# Replacements in a minibinder against *Vibrio* HypC

The target was the hydrogenase isoenzymes formation protein HypC from *Vibrio*.

Target sequence: MCLCIPSCVIEVRPDTQTALVETMGVVKEVSTHLIAEPVHVGEHLLIHVGFAISKIDQEEARKSLETYQKLMDEIDPEQAWIG

Starting binder sequence: PSEREIKRVIREAENYIRRTFRAIDKLKDEEDKRWYRDIFNRVRKLFYEEEDLLLNGELSPKEIERHFSLLKGIRSFAVEPLKEILFIIKLENQ

Here is the predicted structure of the unmutated complex.
Amino acid sequence: MCLCIPSCVIEVRPDTQTALVETMGVVKEVSTHLIAEPVHVGEHLLIHVGFAISKIDQEEARKSLETYQKLMDEIDPEQAWIG
Amino acid sequence: PSEREIKRVIREAENYIRRTFRAIDKLKDEEDKRWYRDIFNRVRKLFYEEEDLLLNGELSPKEIERHFSLLKGIRSFAVEPLKEILFIIKLENQ
Repeated sequence: MCLCIPSCVIEVRPDTQTALVETMGVVKEVSTHLIAEPVHVGEHLLIHVGFAISKIDQEEARKSLETYQKLMDEIDPEQAWIG
Repeated sequence: PSEREIKRVIREAENYIRRTFRAIDKLKDEEDKRWYRDIFNRVRKLFYEEEDLLLNGELSPKEIERHFSLLKGIRSFAVEPLKEILFIIKLENQ
């Protein structure tokens, strides 16, 4: 099953169509090439394989992160997914 | 990157994108089908834009590196959804 990771935008880099996003304290650079609308700091994105695939509202991001965290809690902590 | 490697990665990315669309068409769940089609229509559009720039554009060496890196990202992106879709198809046919 695909686990799309919800992330919060902390910096936008329009010249390269990338953004810095943060999930559970981890910061990553992701491509925004697949999102047509401008991306803003504070918005939430679904991330898959280094690409943002959609914007999601804050409530959807919270629910998606809760689901992700429950899965991580049920998996062996030494084998938990990040990212 | 060499012209030969650029063309190879273009062909690989195109192949994976095409295979992914074929797999999407086999999905039974219409919501899954619509979701993957929306994503891969956007991926395919981006791929064609990058292909055109790399083959026909007048790019500086830095621009070639940047666009080739993005092309490799497109190839990598196409692989994982294809695996996911094939797994879903297997479950739907049980």

All structures and binding effects were predicted by computation, and none was measured experimentally.

## Ile39Gln

The Ile39Gln mutant, altered in binder helix 2, ranked higher than the starting design and became the baseline. Isoleucine had only grazed target Ile53, whereas glutamine packed against it and hydrogen-bonded to target His48. Binder Trp35 and Glu84 also gained contacts with His48, and binder Pro81 with target Val49, suggesting a closer fit around the histidine.

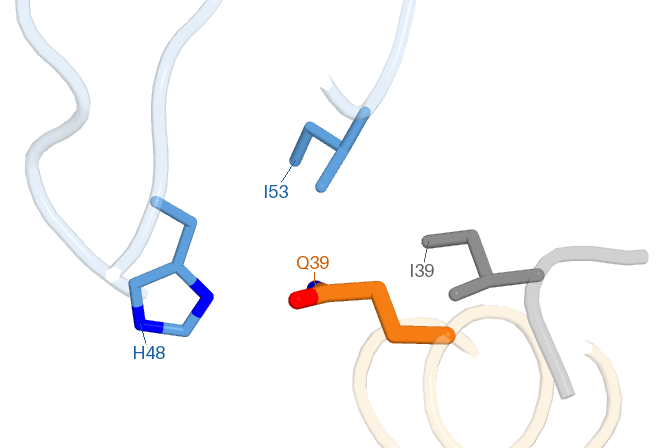
Ile39Gln beside target His48 and Ile53, with the old side chain gray, the new one orange and target residues blue. Dashes in these pictures mark polar contacts in a single prediction; only those that persist from model to model count as bonds in the text.

## Leu70Phe and Phe77Tyr

Combining Leu70Phe and Phe77Tyr in helix 3 was expected to reduce affinity greatly, and neither was kept. Leu70 had rested against target His33 and Phe51, and Phe77 against target His48, Val49 and Phe51. The mutant could not be placed reliably. Extra bulk or a buried hydroxyl may have disturbed this largely nonpolar patch.

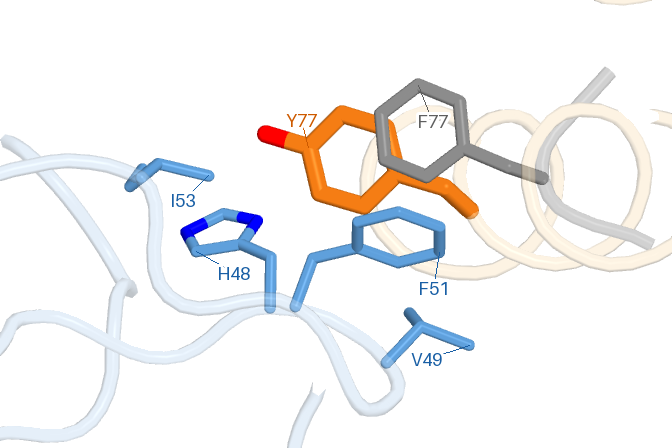
Phe77Tyr with target His48, Val49, Phe51 and Ile53.

## Trp35Tyr and Leu70Asp

The mutant carrying Trp35Tyr and Leu70Asp was far inferior to the baseline by the score. Trp35, in helix 2, had covered target Cys2, Cys4, His48 and Ile53. No dependable complex emerged, so either the smaller ring or a charge beside target Phe51 could have been responsible.

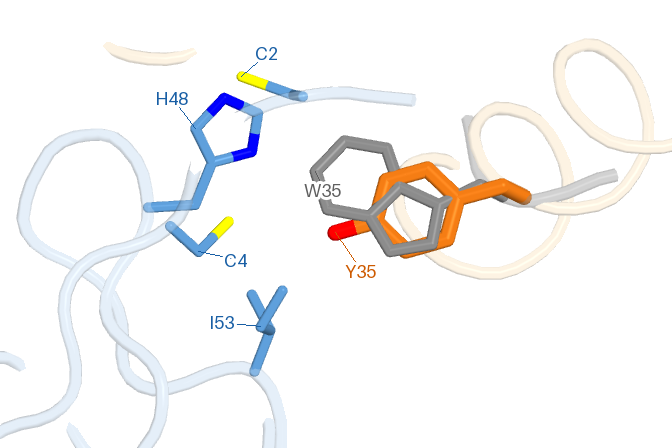
Trp35Tyr, superimposed on the earlier pose, with target Cys2, Cys4, His48 and Ile53.

## Arg66Phe and Phe87Leu

Together, Arg66Phe and Phe87Leu in helix 3 ranked far lower than the baseline. Arg66 had lain against target Thr16, while Phe87 had no persistent partner. A rigid ring may have suited that polar target loop poorly, but the binding mode was uncertain and the replacements were not separated.

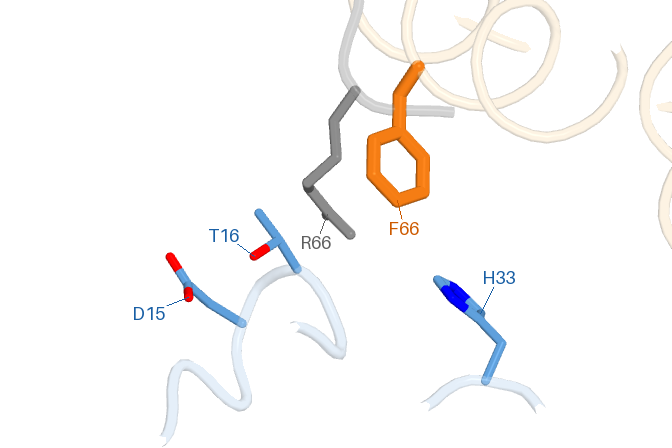
Arg66Phe with target Asp15, Thr16 and His33.

## Gly57Ala

The loop mutant Gly57Ala was expected to be a much weaker binder and was discarded. Gly57 had made no lasting target contact, so the interface did not explain why a reliable pose disappeared. The loop may have required backbone angles that glycine adopts more easily than alanine.

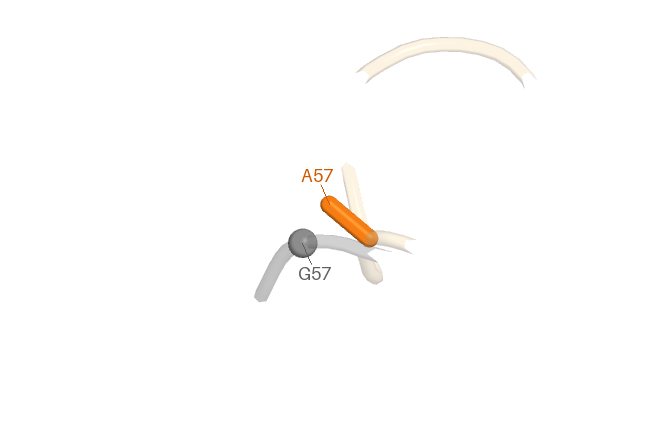
Gly57Ala, with no target residue near enough to be drawn.

## Gln39Asn

Gln39Asn ranked far below the baseline, which retained glutamine. Asparagine offered the same amide on a chain one carbon shorter, and the mutant had no well-defined placement. In this background, it may have been too short to reach target His48 and too polar to pack usefully against target Ile53.

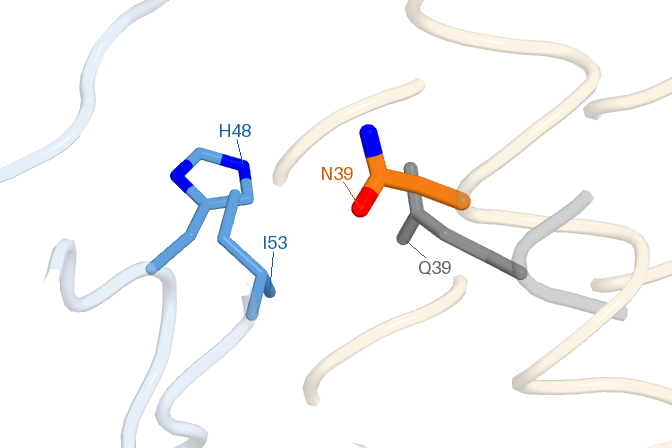
Gln39Asn with target His48 and Ile53.

## Leu70Tyr

By the score, Leu70Tyr was markedly inferior to the baseline. This replacement alone left the complex without a trustworthy arrangement. The space that leucine had occupied against target His33 and Phe51 probably accommodated a large, hydroxyl-bearing ring poorly.

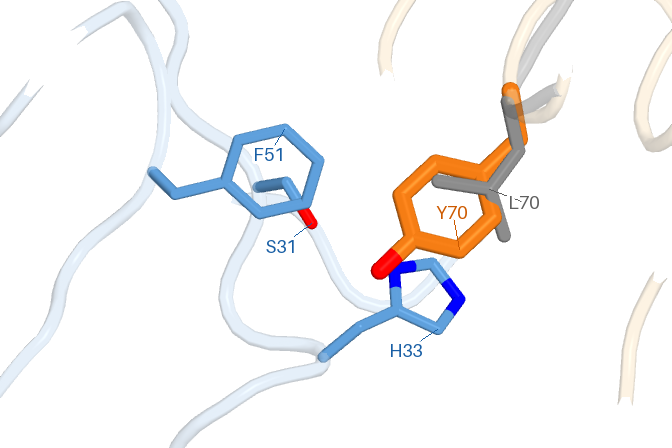
Leu70Tyr, superimposed on the earlier pose, with target Ser31, His33 and Phe51.

## Glu80Gln and Glu84Val

The helix 3 pair Glu80Gln and Glu84Val was expected to reduce affinity sharply and was not adopted. Glu80 had packed against target Val49, and Glu84 had formed a hydrogen bond to target His48 that a valine side chain cannot make. Losing this bond or the negative charges may have mattered, although the mutant's pose was too uncertain to tell.

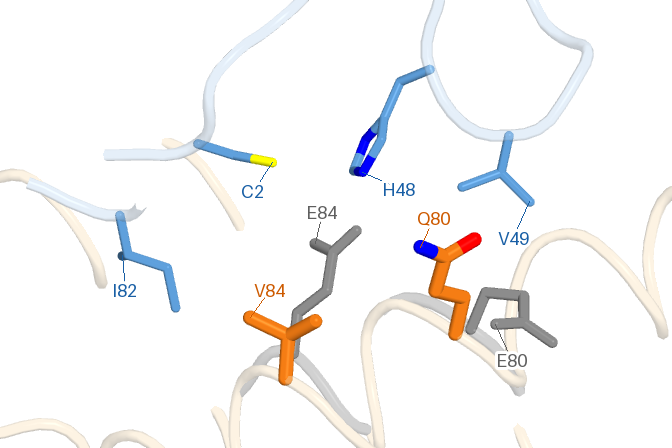
Glu80Gln and Glu84Val, superimposed on the earlier pose, with target Cys2, His48, Val49 and Ile82.

## Glu84His and Phe87Ala

With Glu84His and Phe87Ala, the design ranked much lower than the baseline. No convincing complex was obtained. Histidine may have substituted poorly for the carboxylate bonded to target His48, but an indirect effect of removing the Phe87 ring could not be excluded.

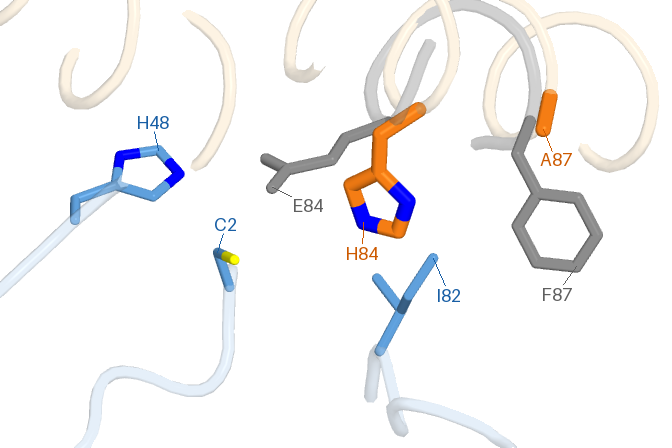
Glu84His and Phe87Ala, superimposed on the earlier pose, with target Cys2, His48 and Ile82.

## Pro81Asn

Pro81Asn, in helix 3, was expected to enhance affinity greatly and joined Gln39 in the baseline. Proline had packed against target His48 and Val49, whereas asparagine hydrogen-bonded to His48. Binder Gln39 lost its own bond to that histidine, and binder Ile88 gained contact with target Met1. The benefit plausibly came from a better-placed polar partner, the removal of a helix-distorting proline, or both.

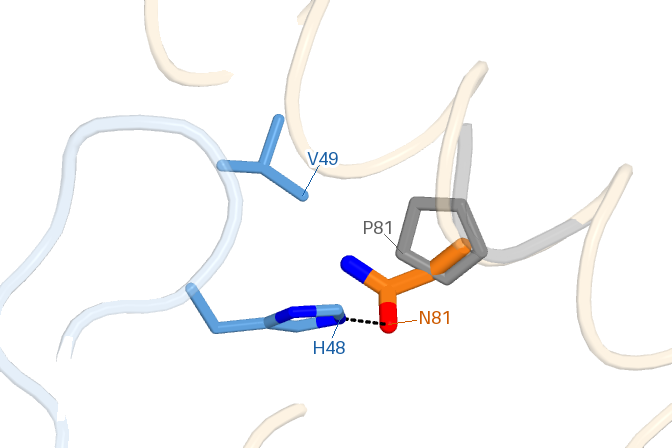
Pro81Asn with target His48 and Val49.

## Ile74Arg and Phe77Tyr

The Ile74Arg and Phe77Tyr mutant was expected to be a far weaker binder than the new baseline. Ile74, in helix 3, had only brushed target Phe51, while Phe77 had sat among target His48, Val49, Phe51 and Ile53. The mutant could not be positioned with confidence. Added polarity probably suited this patch poorly, though Phe77Tyr was never examined alone.

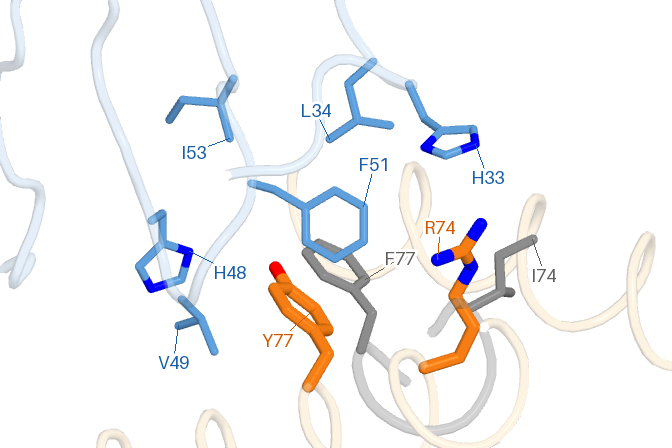
Phe77Tyr and Ile74Arg with target His33, Leu34, His48, Val49, Phe51 and Ile53.

## Arg42Ala

Arg42Ala, in helix 2, ranked lower, and arginine was retained. Its long side chain had hydrogen-bonded to the backbone of target Leu34 and Ile53, whereas alanine scarcely reached Leu34. Binder Asp32 and Ile88 also lost their contacts with target Met1, suggesting that arginine helped to seat the wider interface.

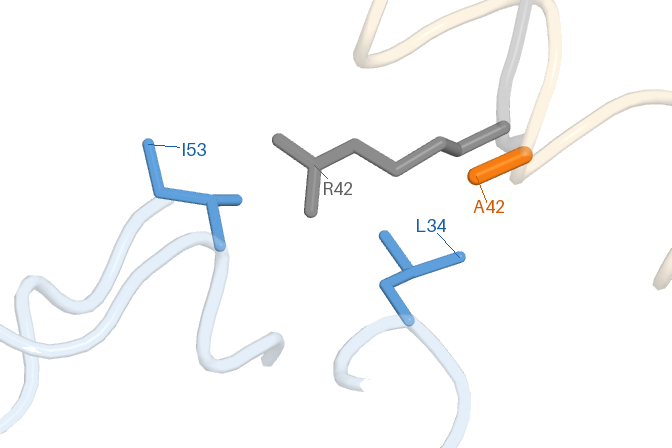
Arg42Ala with target Leu34 and Ile53.

## Trp35Glu and Gln39Val

The combination of Trp35Glu and Gln39Val was superior by the score and was carried forward with Asn81. Tryptophan's broad packing gave way to a hydrogen bond from Glu35 to the backbone of target Met1. Val39 preserved the contact with target Ile53 and also packed against Met1, as did binder Tyr36, while binder Asp32 and Ile88 lost hold of it. This rearranged grip on the target's N-terminus may have outweighed the losses, but neither replacement could be credited alone.

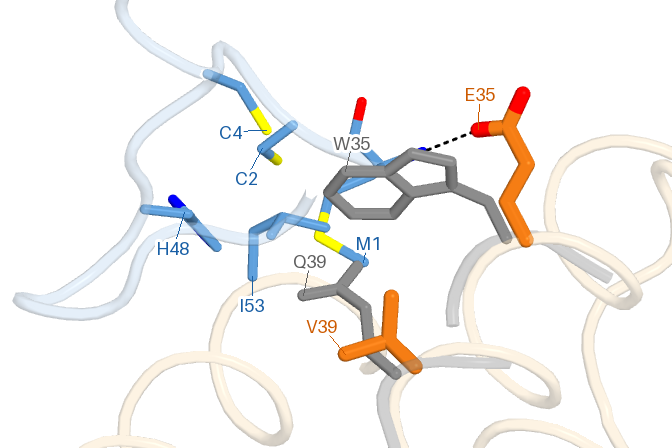
Trp35Glu and Gln39Val with target Met1, Cys2, Cys4, His48 and Ile53.

## Leu70Ser

A large reduction in affinity was expected from Leu70Ser, so the baseline stood. Serine made only slight contact with target His33 and no longer packed against target Phe51, and binder Leu46 lost contact with target Leu34. Alongside the earlier replacements here, this suggested that both the size and the hydrophobicity of leucine mattered.

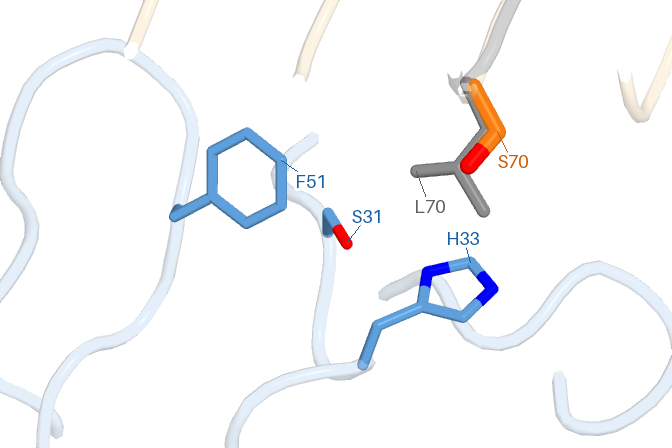
Leu70Ser with target Ser31, His33 and Phe51.

## Arg66Glu and Asn81Phe

Arg66Glu with Asn81Phe ranked far below the baseline. Glu66 did not maintain the contact with target Thr16, and Phe81 lay against target His48 without a hydrogen bond. Binder Glu84 also lost its bond to His48. At target Met1, binder Tyr36 gained a backbone hydrogen bond while Val39 lost its packing. Depriving His48 of polar partners was a plausible cause, as was the charge reversal.

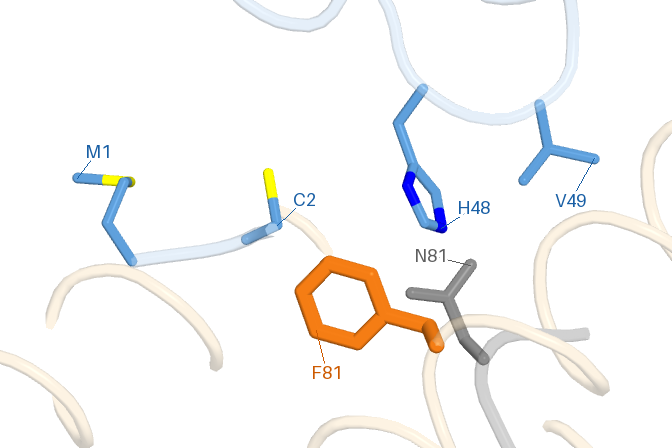
Asn81Phe with target Met1, Cys2, His48 and Val49.

## Ile85Val and Ile89Val

Ile85Val and Ile89Val left the ranking essentially unchanged and were not retained. Neither helix 3 position engaged the target consistently before or after, which probably explained why slightly smaller side chains were tolerated.

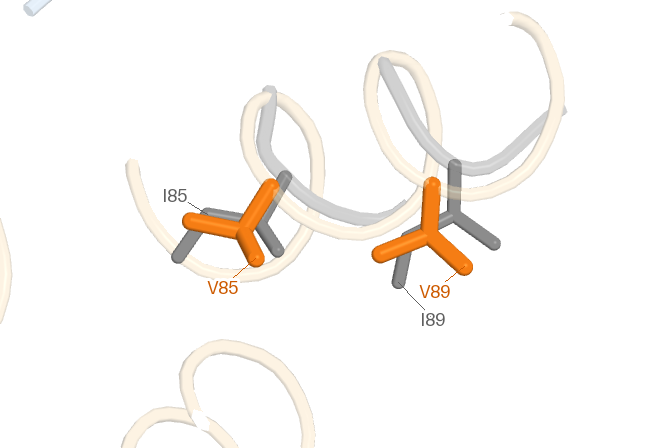
Ile85Val and Ile89Val, with no target residue near enough to be drawn.

## Trp35Glu, Ile39Val and Pro81Asn together

The best design carried these three net replacements, ranked far higher than the start and had a confidently predicted interface.

Final sequence: PSEREIKRVIREAENYIRRTFRAIDKLKDEEDKREYRDVFNRVRKLFYEEEDLLLNGELSPKEIERHFSLLKGIRSFAVENLKEILFIIKLENQ

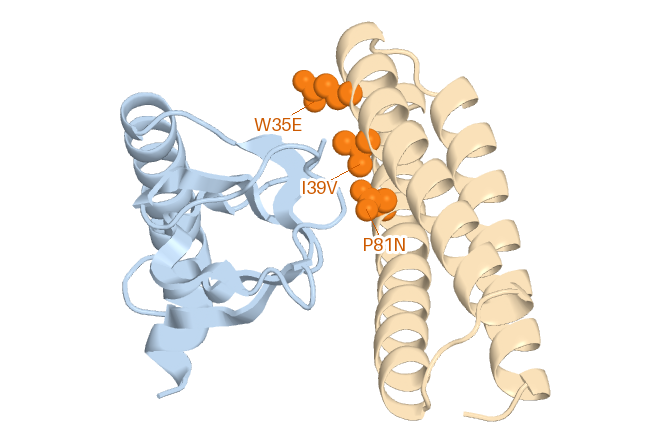
The final complex, with the target pale blue, the binder pale orange and side chains that differ from the start as orange spheres.

The predictions favored a binder with a hydrophobic center: leucine at 70 against target His33 and Phe51, and phenylalanine at 77 against target His48, Val49, Phe51 and Ile53. Binder Val43 and Leu46 extended this surface over target Leu34, while binder Arg66 and Glu80 met target Thr16 and Val49, respectively.

Around that center, they favored well-placed hydrogen bonds, from binder Arg42 to the target backbone and from binder Asn81 and Glu84 to target His48. Binder Glu35 and Val39 were preferred as a pair, engaging the target's N-terminus alongside Tyr36.

They disfavored aromatic or small polar residues at binder position 70, proline at 81, alanine at 42 or 57 and, in the background tested, asparagine at 39. Tyrosine at 77, phenylalanine at 81 and replacements of Arg66 or Glu84 also appeared worth avoiding, although that evidence came only from double mutants.